The target was glucose-6-phosphate isomerase from Planctomycetota, possibly a single domain of it: MATEPMVKDLDSGNQYQSLLKPPATNGLHAGRVYLEPGGQCGRHSTGQKEEMLVFLSGKGQALIEKKILPVGAGKIAYIPPNTEHNIVNNSNEPLSYIFCVMPVHDKE

The starting design was a minibinder of 94 residues: DEEEDEDEEDEEAELAELERELQALLRELMNQETRLRYAILAEAAKASFNNGNKESFENLKSLKRQLRVVIALKRAVMERMAEYRAERRRRRHQ

Predicted starting complex, target first:
Amino acid sequence: MATEPMVKDLDSGNQYQSLLKPPATNGLHAGRVYLEPGGQCGRHSTGQKEEMLVFLSGKGQALIEKKILPVGAGKIAYIPPNTEHNIVNNSNEPLSYIFCVMPVHDKE
Amino acid sequence: DEEEDEDEEDEEAELAELERELQALLRELMNQETRLRYAILAEAAKASFNNGNKESFENLKSLKRQLRVVIALKRAVMERMAEYRAERRRRRHQ
Repeated sequence: MATEPMVKDLDSGNQYQSLLKPPATNGLHAGRVYLEPGGQCGRHSTGQKEEMLVFLSGKGQALIEKKILPVGAGKIAYIPPNTEHNIVNNSNEPLSYIFCVMPVHDKE
Repeated sequence: DEEEDEDEEDEEAELAELERELQALLRELMNQETRLRYAILAEAAKASFNNGNKESFENLKSLKRQLRVVIALKRAVMERMAEYRAERRRRRHQ
């Protein structure tokens, strides 16, 4: 089944919004994450995927392996395969971002 | 070798910069912790006056959640700084 082009609105959203996933795509998964003040996405690994984060609003910290890096509106982050990370909102405002993950089919 | 000495200098400078960045973040987290503790006291006082006020209770919950994550991040920063300091000590003794 062939995939089709699409355009999708981001809602006014103060909650998770699923954006893209197979079979509507060929492998790309994307969603919009909303982290309230004091929220976090949870420590986990990318596994056999690579990930890009696009930060829409707010600010916080990315814990990527041994690094602690500031994130927020106007920034992107790249997370390689097999990389443990967490996104933490240590601010008093919501943090919103889009994640995009793509399976990696190359050898390690 | 002069190239090897320059490489060691670059690595030491990089570790020092990483530690300085973490020190700045630690200072901000300590400030956030203080502000949150005072905000929690203030919000608790409002909840007592308004007995059963839903907005005050939700605000208090949010402030406590924020404090918990600030404390956890502060601990993570302190752990990273200790790791960098230990690595810098090892390089000095080699």

The site combined target strands, carrying Gln61 and the hydrophobic Leu63, Ile68 and Val88, with loops around Gly38, Lys66 and Asn90. The binder's second helix set Val69 and Leu73 in the middle, flanked by salt bridges from Arg65 to target Glu36 and from Glu83 to target Lys66. Its first helix contributed Leu22, Leu25 and Gln32.

All structures and outcomes here were computed, and none was confirmed by experiment. Each step mutated the best binder so far, the incumbent, and was judged against it.

## Step 1: position 29

Mutating leucine 29 to serine was predicted to be strongly deleterious. The leucine, on the first helix, had only grazed target Asn90, yet the variant could not be placed reliably. So slight a contact does not explain the loss; leucine may have supported the binder's own fold.

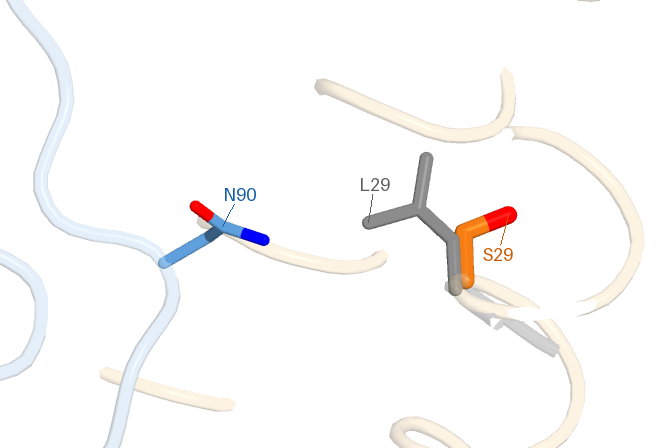
Leucine 29 (old side chain, gray) to serine (new, orange), overlaid on the earlier pose beside target Asn90 (blue). These views use one predicted model apiece and draw its polar contacts as dashes; some don't hold up in repeat predictions, and the text doesn't count them.

## Step 2: position 84

With tyrosine 84 changed to glutamine, the design was predicted to bind far worse. This second-helix tyrosine had made only glancing contact with target Lys66, which leaves it unclear why the variant had no dependable binding mode.

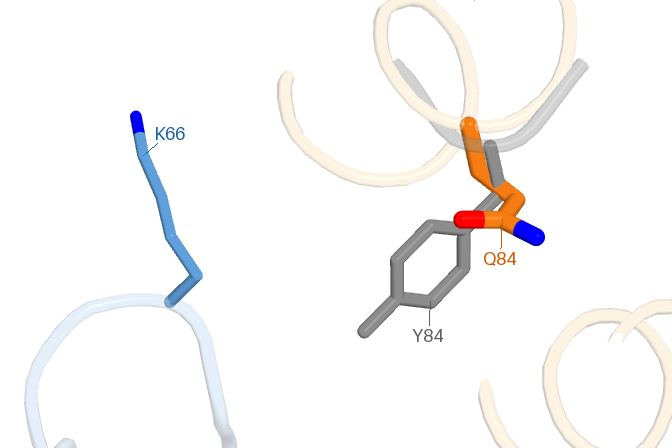
Tyrosine 84 to glutamine, overlaid on the earlier pose near target Lys66.

## Step 3: position 72

Alanine 72 to methionine was predicted to be beneficial and entered the incumbent. Alanine had made no consistent target contact, whereas methionine reached from the second helix to target Val88. The longer, flexible side chain probably covered hydrophobic surface that a methyl group could not reach.

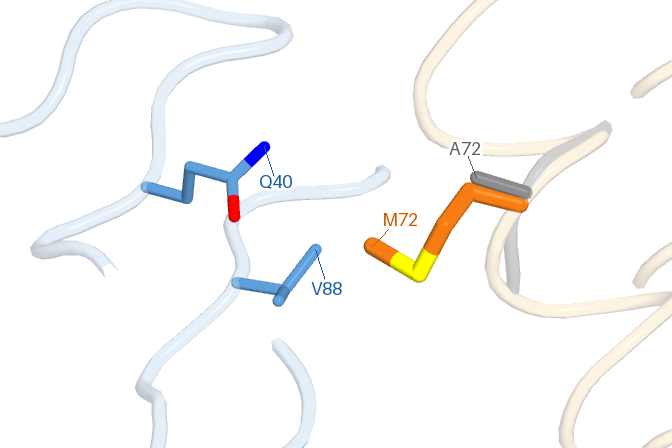
Alanine 72 to methionine, with target Gln40 and Val88.

## Step 4: position 32

Predicted binding fell sharply on mutating glutamine 32 to arginine. Glutamine had hydrogen-bonded to target Asn90, and no convincing complex emerged with arginine. A longer, charged side chain may have fitted poorly where two neutral amides had met.

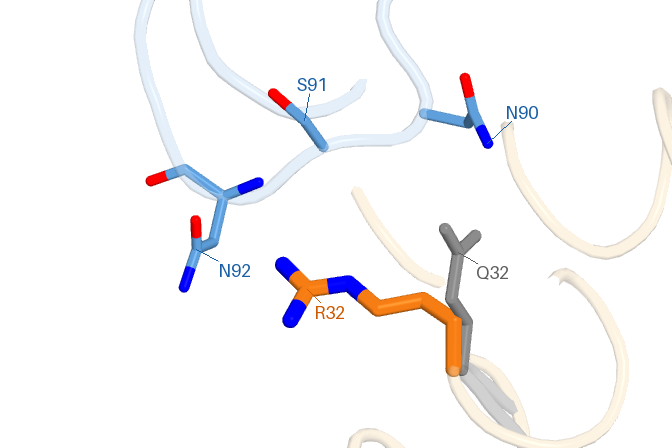
Glutamine 32 to arginine, superimposed on the earlier pose with target Asn90, Ser91 and Asn92.

## Step 5: position 18

Leucine 18 to tyrosine gave a design predicted to bind better, which became the incumbent. Leucine had lacked a stable partner on the target, but tyrosine hydrogen-bonded to the backbone of target Ile68. Its reach and hydroxyl group plausibly gave the first helix another hold on that strand.

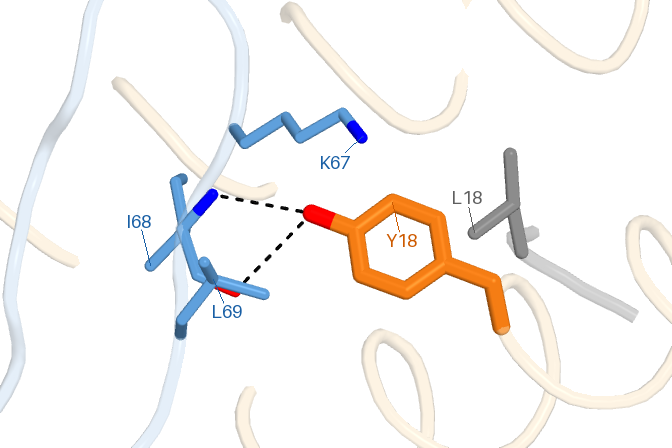
Leucine 18 to tyrosine, beside target Lys67, Ile68 and Leu69.

## Step 6: positions 25 and 76

Together, leucine 25 to aspartate and alanine 76 to tyrosine were predicted to be deleterious. Binder Tyr76 lay against target Leu63 and hydrogen-bonded to the backbone of target Glu65, where alanine had hardly engaged. Binder Asp25, however, lost leucine's packing against target Gln61. Placing a charge near hydrophobic surface may have outweighed the gains, but neither mutation was tested alone.

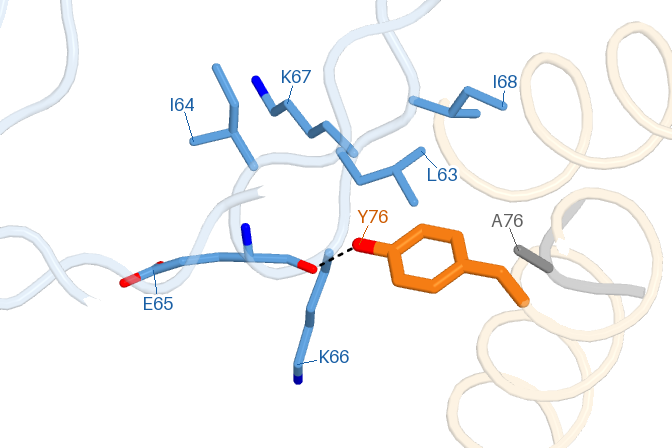
Alanine 76 to tyrosine, with target residues Leu63 through Ile68.

## Step 7: position 83

Glutamate 83 to serine was predicted to be neutral, and the incumbent stood. By now the glutamate only brushed target Lys66, so little was apparently lost when serine made no lasting contact.

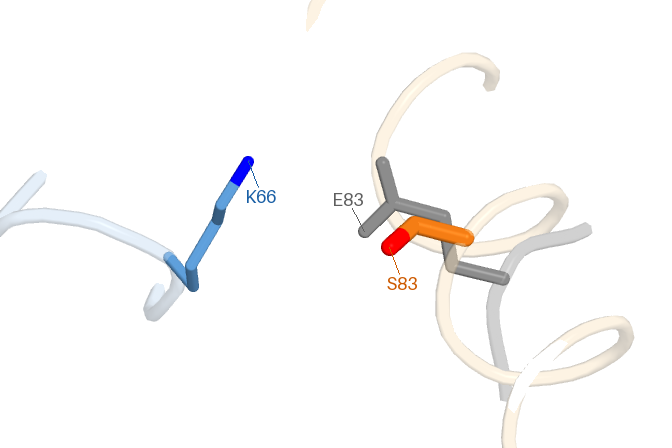
Glutamate 83 to serine, near target Lys66.

## Step 8: position 83

Changing glutamate 83 to aspartate left predicted binding about the same and was not adopted. Aspartate kept the charge on a shorter side chain but held no steady contact. Like serine, it suggested that the light touch on target Lys66 mattered little.

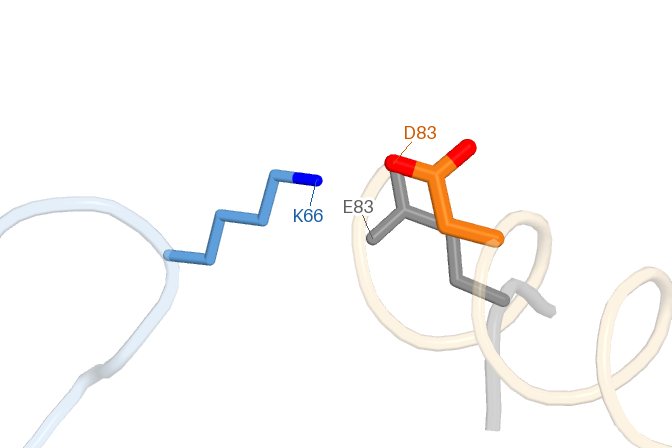
Glutamate 83 to aspartate, near target Lys66.

## Step 9: position 80

The mutation of arginine 80 to histidine was predicted to be neutral and was not kept. Histidine preserved both the packing against target Lys66 and the hydrogen bond to its backbone, and added contact with target Ile68. Arginine's length and charge therefore seemed dispensable.

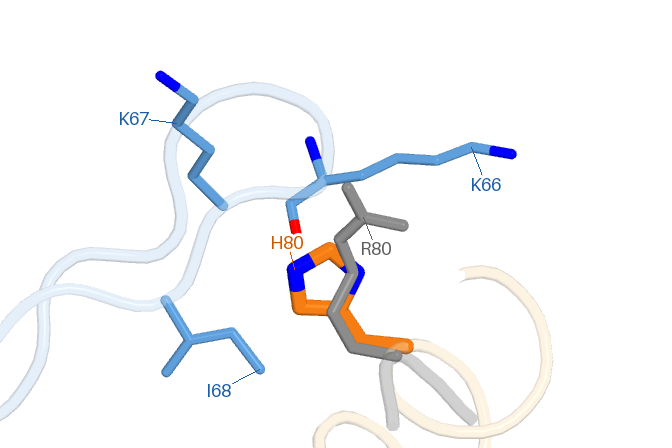
Arginine 80 to histidine, with target Lys66, Lys67 and Ile68.

## Step 10: positions 69 and 80

Valine 69 to alanine with arginine 80 to serine was predicted to be beneficial, and both were carried forward. Binder Ala69 stayed against target Gly38 and Asn90 but gave up Val88. Binder Ser80 no longer packed against target Lys66, though it kept the bond to that residue's backbone. Elsewhere, binder Gln66 and Glu83 gained packing against target Asn92 and Lys66, respectively. Smaller side chains may have let the helix settle better, although the credit cannot be divided.

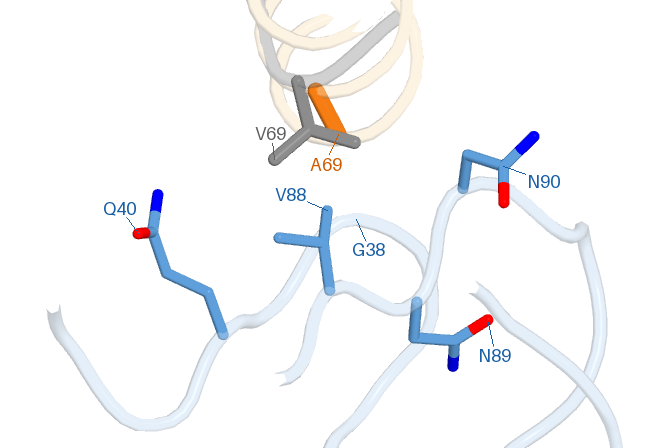
Valine 69 to alanine, with target Gly38, Gln40, Val88, Asn89 and Asn90.

## Step 11: position 73

Leucine 73 to tryptophan was predicted to be highly deleterious. Leucine had nestled among target Gln61, Leu63, Val88 and Asn90, and the variant could not be docked with confidence. The large indole ring was probably too bulky for this central position.

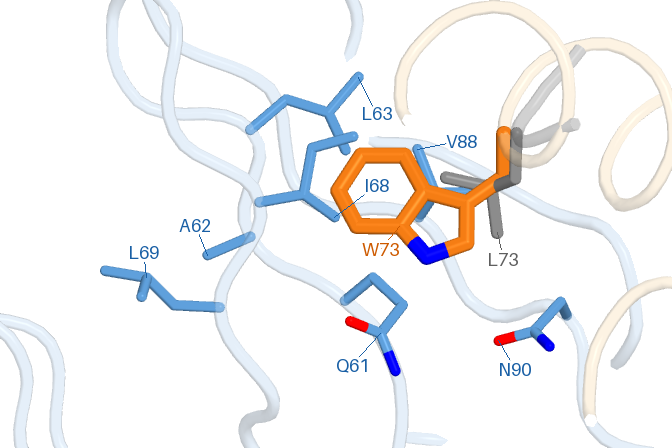
Leucine 73 to tryptophan, overlaid on the earlier pose among target Gln61, Leu63, Ile68, Val88 and Asn90.

## Step 12: positions 62 and 76

A variant combining serine 62 to alanine and alanine 76 to serine was predicted to bind worse. Binder residue 62 lost a faint contact with target Pro37, while residue 76 still skimmed target Leu63 and Ile68. Packing also disappeared between binder Gln66 and target Gly38 and Asn92, and between binder Ala69 and target Asn90. Either mutation might have shifted the helix.

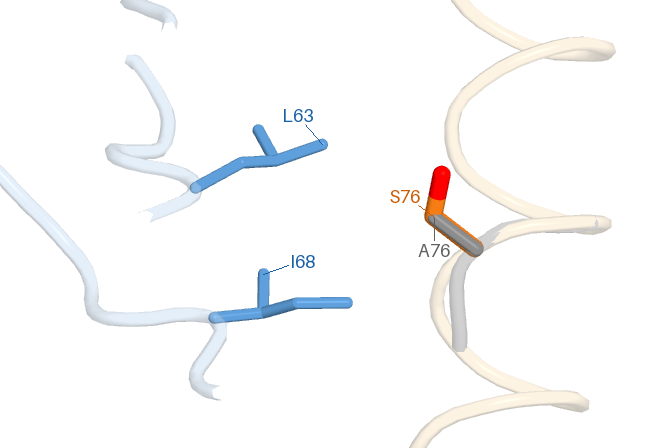
Alanine 76 to serine, beside target Leu63 and Ile68.

## Step 13: positions 32 and 65

Glutamine 32 to serine, paired with arginine 65 to tyrosine, was predicted to be deleterious. Serine lost the hydrogen bond to target Asn90. Tyrosine rested on target Glu36, Gly38 and Gly39, without arginine's salt bridge to Glu36 or its bond to the Pro37 backbone. The new packing apparently did not make up for these polar contacts, though each mutation's share was unresolved.

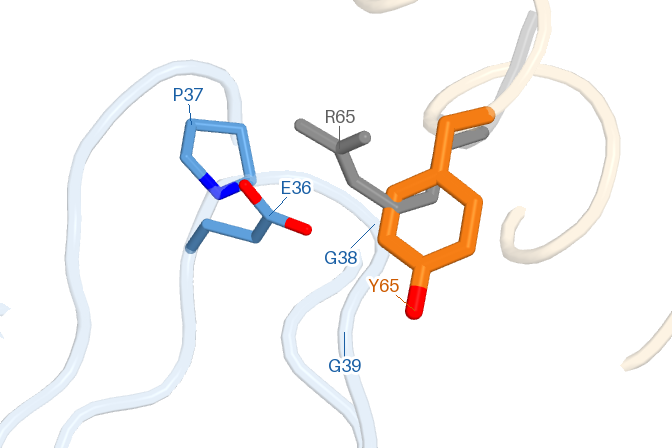
Arginine 65 to tyrosine, with target Glu36, Pro37, Gly38 and Gly39.

## Step 14: positions 22 and 83

Leucine 22 to isoleucine and glutamate 83 to serine were jointly predicted to be neutral, leaving the incumbent in place. Isoleucine sat more fully against target Ile68, while serine gave up the salt bridge to target Lys66 that glutamate had regained. The effects may have cancelled, or both may have been small.

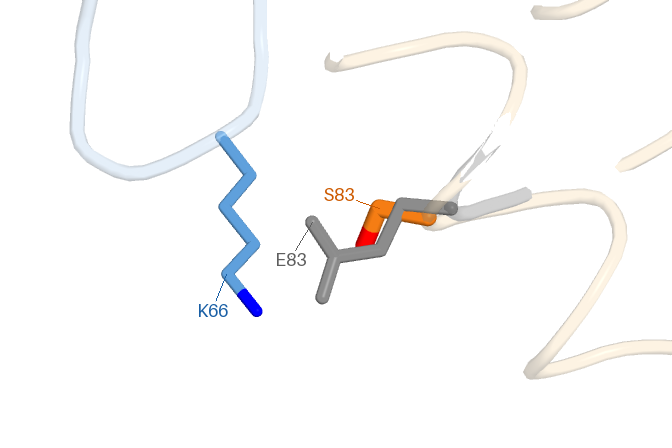
Glutamate 83 to serine, shown with target Lys66.

## Step 15: position 84

Tyrosine 84 to aspartate made no clear difference to predicted binding and was not retained. A marginal contact with target Lys67 became a salt bridge. The aromatic ring was thus not essential in this incumbent, and the contacts do not explain why glutamine had fared so badly in the starting design.

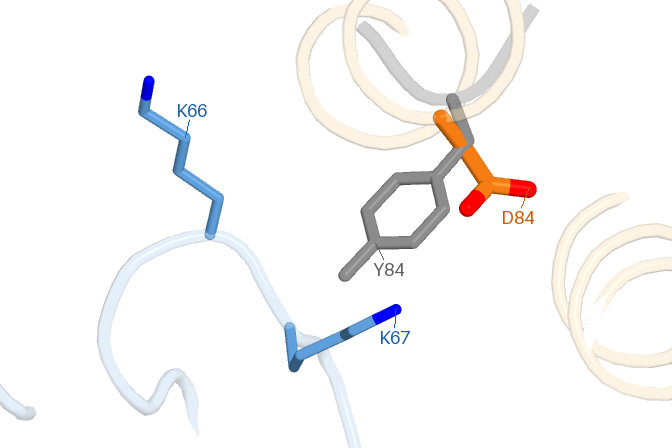
Tyrosine 84 to aspartate, near target Lys66 and Lys67.

## Step 16: positions 69 and 70

After mutation of alanine 69 to tyrosine and valine 70 to threonine, the design was predicted to bind far worse, with no trustworthy placement on the target. Alanine had fitted against target Gly38 and Asn90, whereas valine had scarcely met Asn90. Crowding by tyrosine is the likelier cause, but threonine may have contributed.

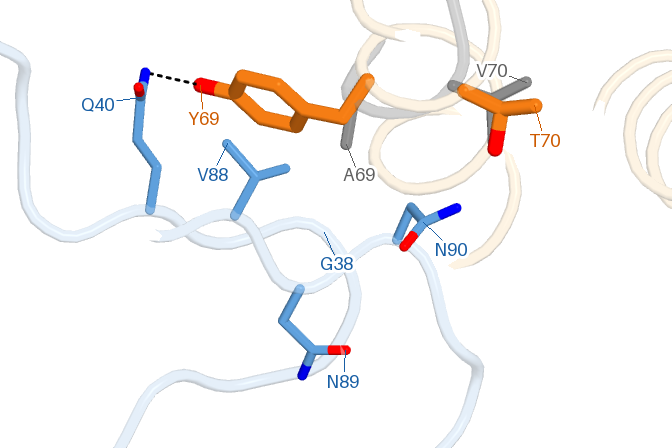
Alanine 69 to tyrosine and valine 70 to threonine, superimposed on the earlier pose with target Gly38, Val88 and Asn90.

## Step 17: positions 65 and 84

Arginine 65 to glutamine plus tyrosine 84 to glutamate was predicted to be neutral, and neither was kept. Glutamine lost the salt bridge to target Glu36 but still met target Gly38 and bonded to the Pro37 backbone. Glutamate formed a salt bridge with target Lys67. The Glu36 pairing may have been dispensable, or the new one may have compensated.

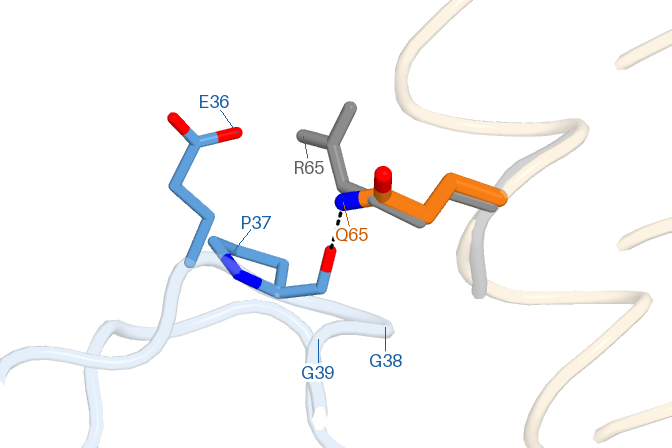
Arginine 65 to glutamine, along the target loop from Glu36 to Gly39.

## Step 18: position 18

Mutating tyrosine 18 to aspartate was predicted to be neutral, so tyrosine stayed. Packing against target Lys67 and the bond to the target Ile68 backbone gave way to a salt bridge with Lys67. Binder Leu22 and Leu25 also gained contact with target Ile68, suggesting a different but comparable way to hold this strand.

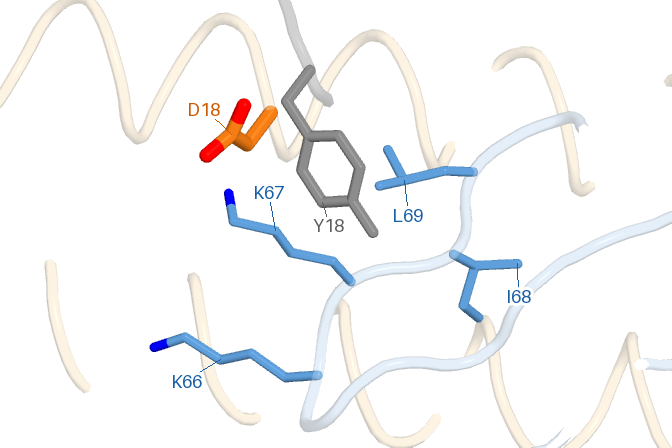
Tyrosine 18 to aspartate, with target Lys66, Lys67, Ile68 and Leu69.

## Step 19: position 73

With leucine 73 changed to valine, the design was predicted to bind about as well as the incumbent and did not replace it. Valine kept target Gln61, Val88 and Asn90 but lost Leu63. Binder Met72 and Ala76 picked up target Gln40 and Ile68, respectively, while binder Gln32 lost its bond to target Asn90. The interface seemed able to adjust around a smaller aliphatic residue.

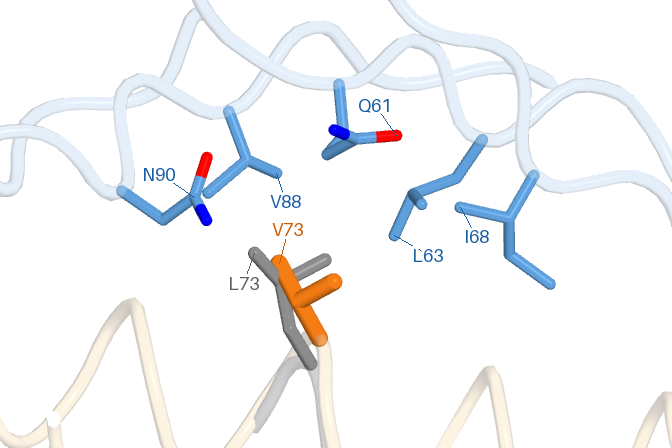
Leucine 73 to valine, among target Gln61, Leu63, Ile68, Val88 and Asn90.

## The final design

The best design was the incumbent from step 10: DEEEDEDEEDEEAELAEYERELQALLRELMNQETRLRYAILAEAAKASFNNGNKESFENLKSLKRQLRAVIMLKRAVMESMAEYRAERRRRRHQ

It carried leucine 18 to tyrosine, valine 69 to alanine, alanine 72 to methionine and arginine 80 to serine. It was predicted to bind far better than the start, with a confidently modelled interface.

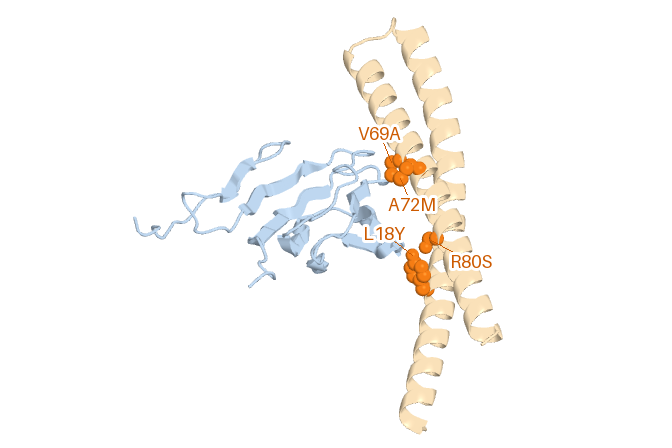
The final complex, with the target pale blue, the binder pale orange and side chains that differ from the start as orange spheres.

## What this target wants from a binder

The predictions favored a closely fitted hydrophobic center on the binder's second helix. That meant a small residue at 69 against target Gly38 and Asn90, methionine at 72 reaching target Val88, and leucine or valine at 73 among target Gln61, Val88 and Asn90.

Around this center they favored polar contacts, several to the target's backbone. Binder position 18 suited tyrosine bonding to target Ile68, or aspartate pairing with target Lys67. Serine, histidine and arginine at binder position 80 all bonded to the target Lys66 backbone. Glutamine was the best residue tried at binder position 32, although its bond to target Asn90 was not always needed. At binder position 65, arginine and glutamine, the latter tested only in a pair, both held the target Pro37 backbone. Salt bridges from binder positions 83 and 84 brought no clear predicted advantage.

The predictions argued against tryptophan at binder position 73, arginine at 32 and, on paired evidence, tyrosine at 69. Both pairs that replaced binder Ala76 also fared worse, as did serine at 32 with tyrosine at 65. Light contact did not make a binder position safe to change, since serine at 29 and glutamine at 84 were each predicted to be strongly deleterious in the starting design.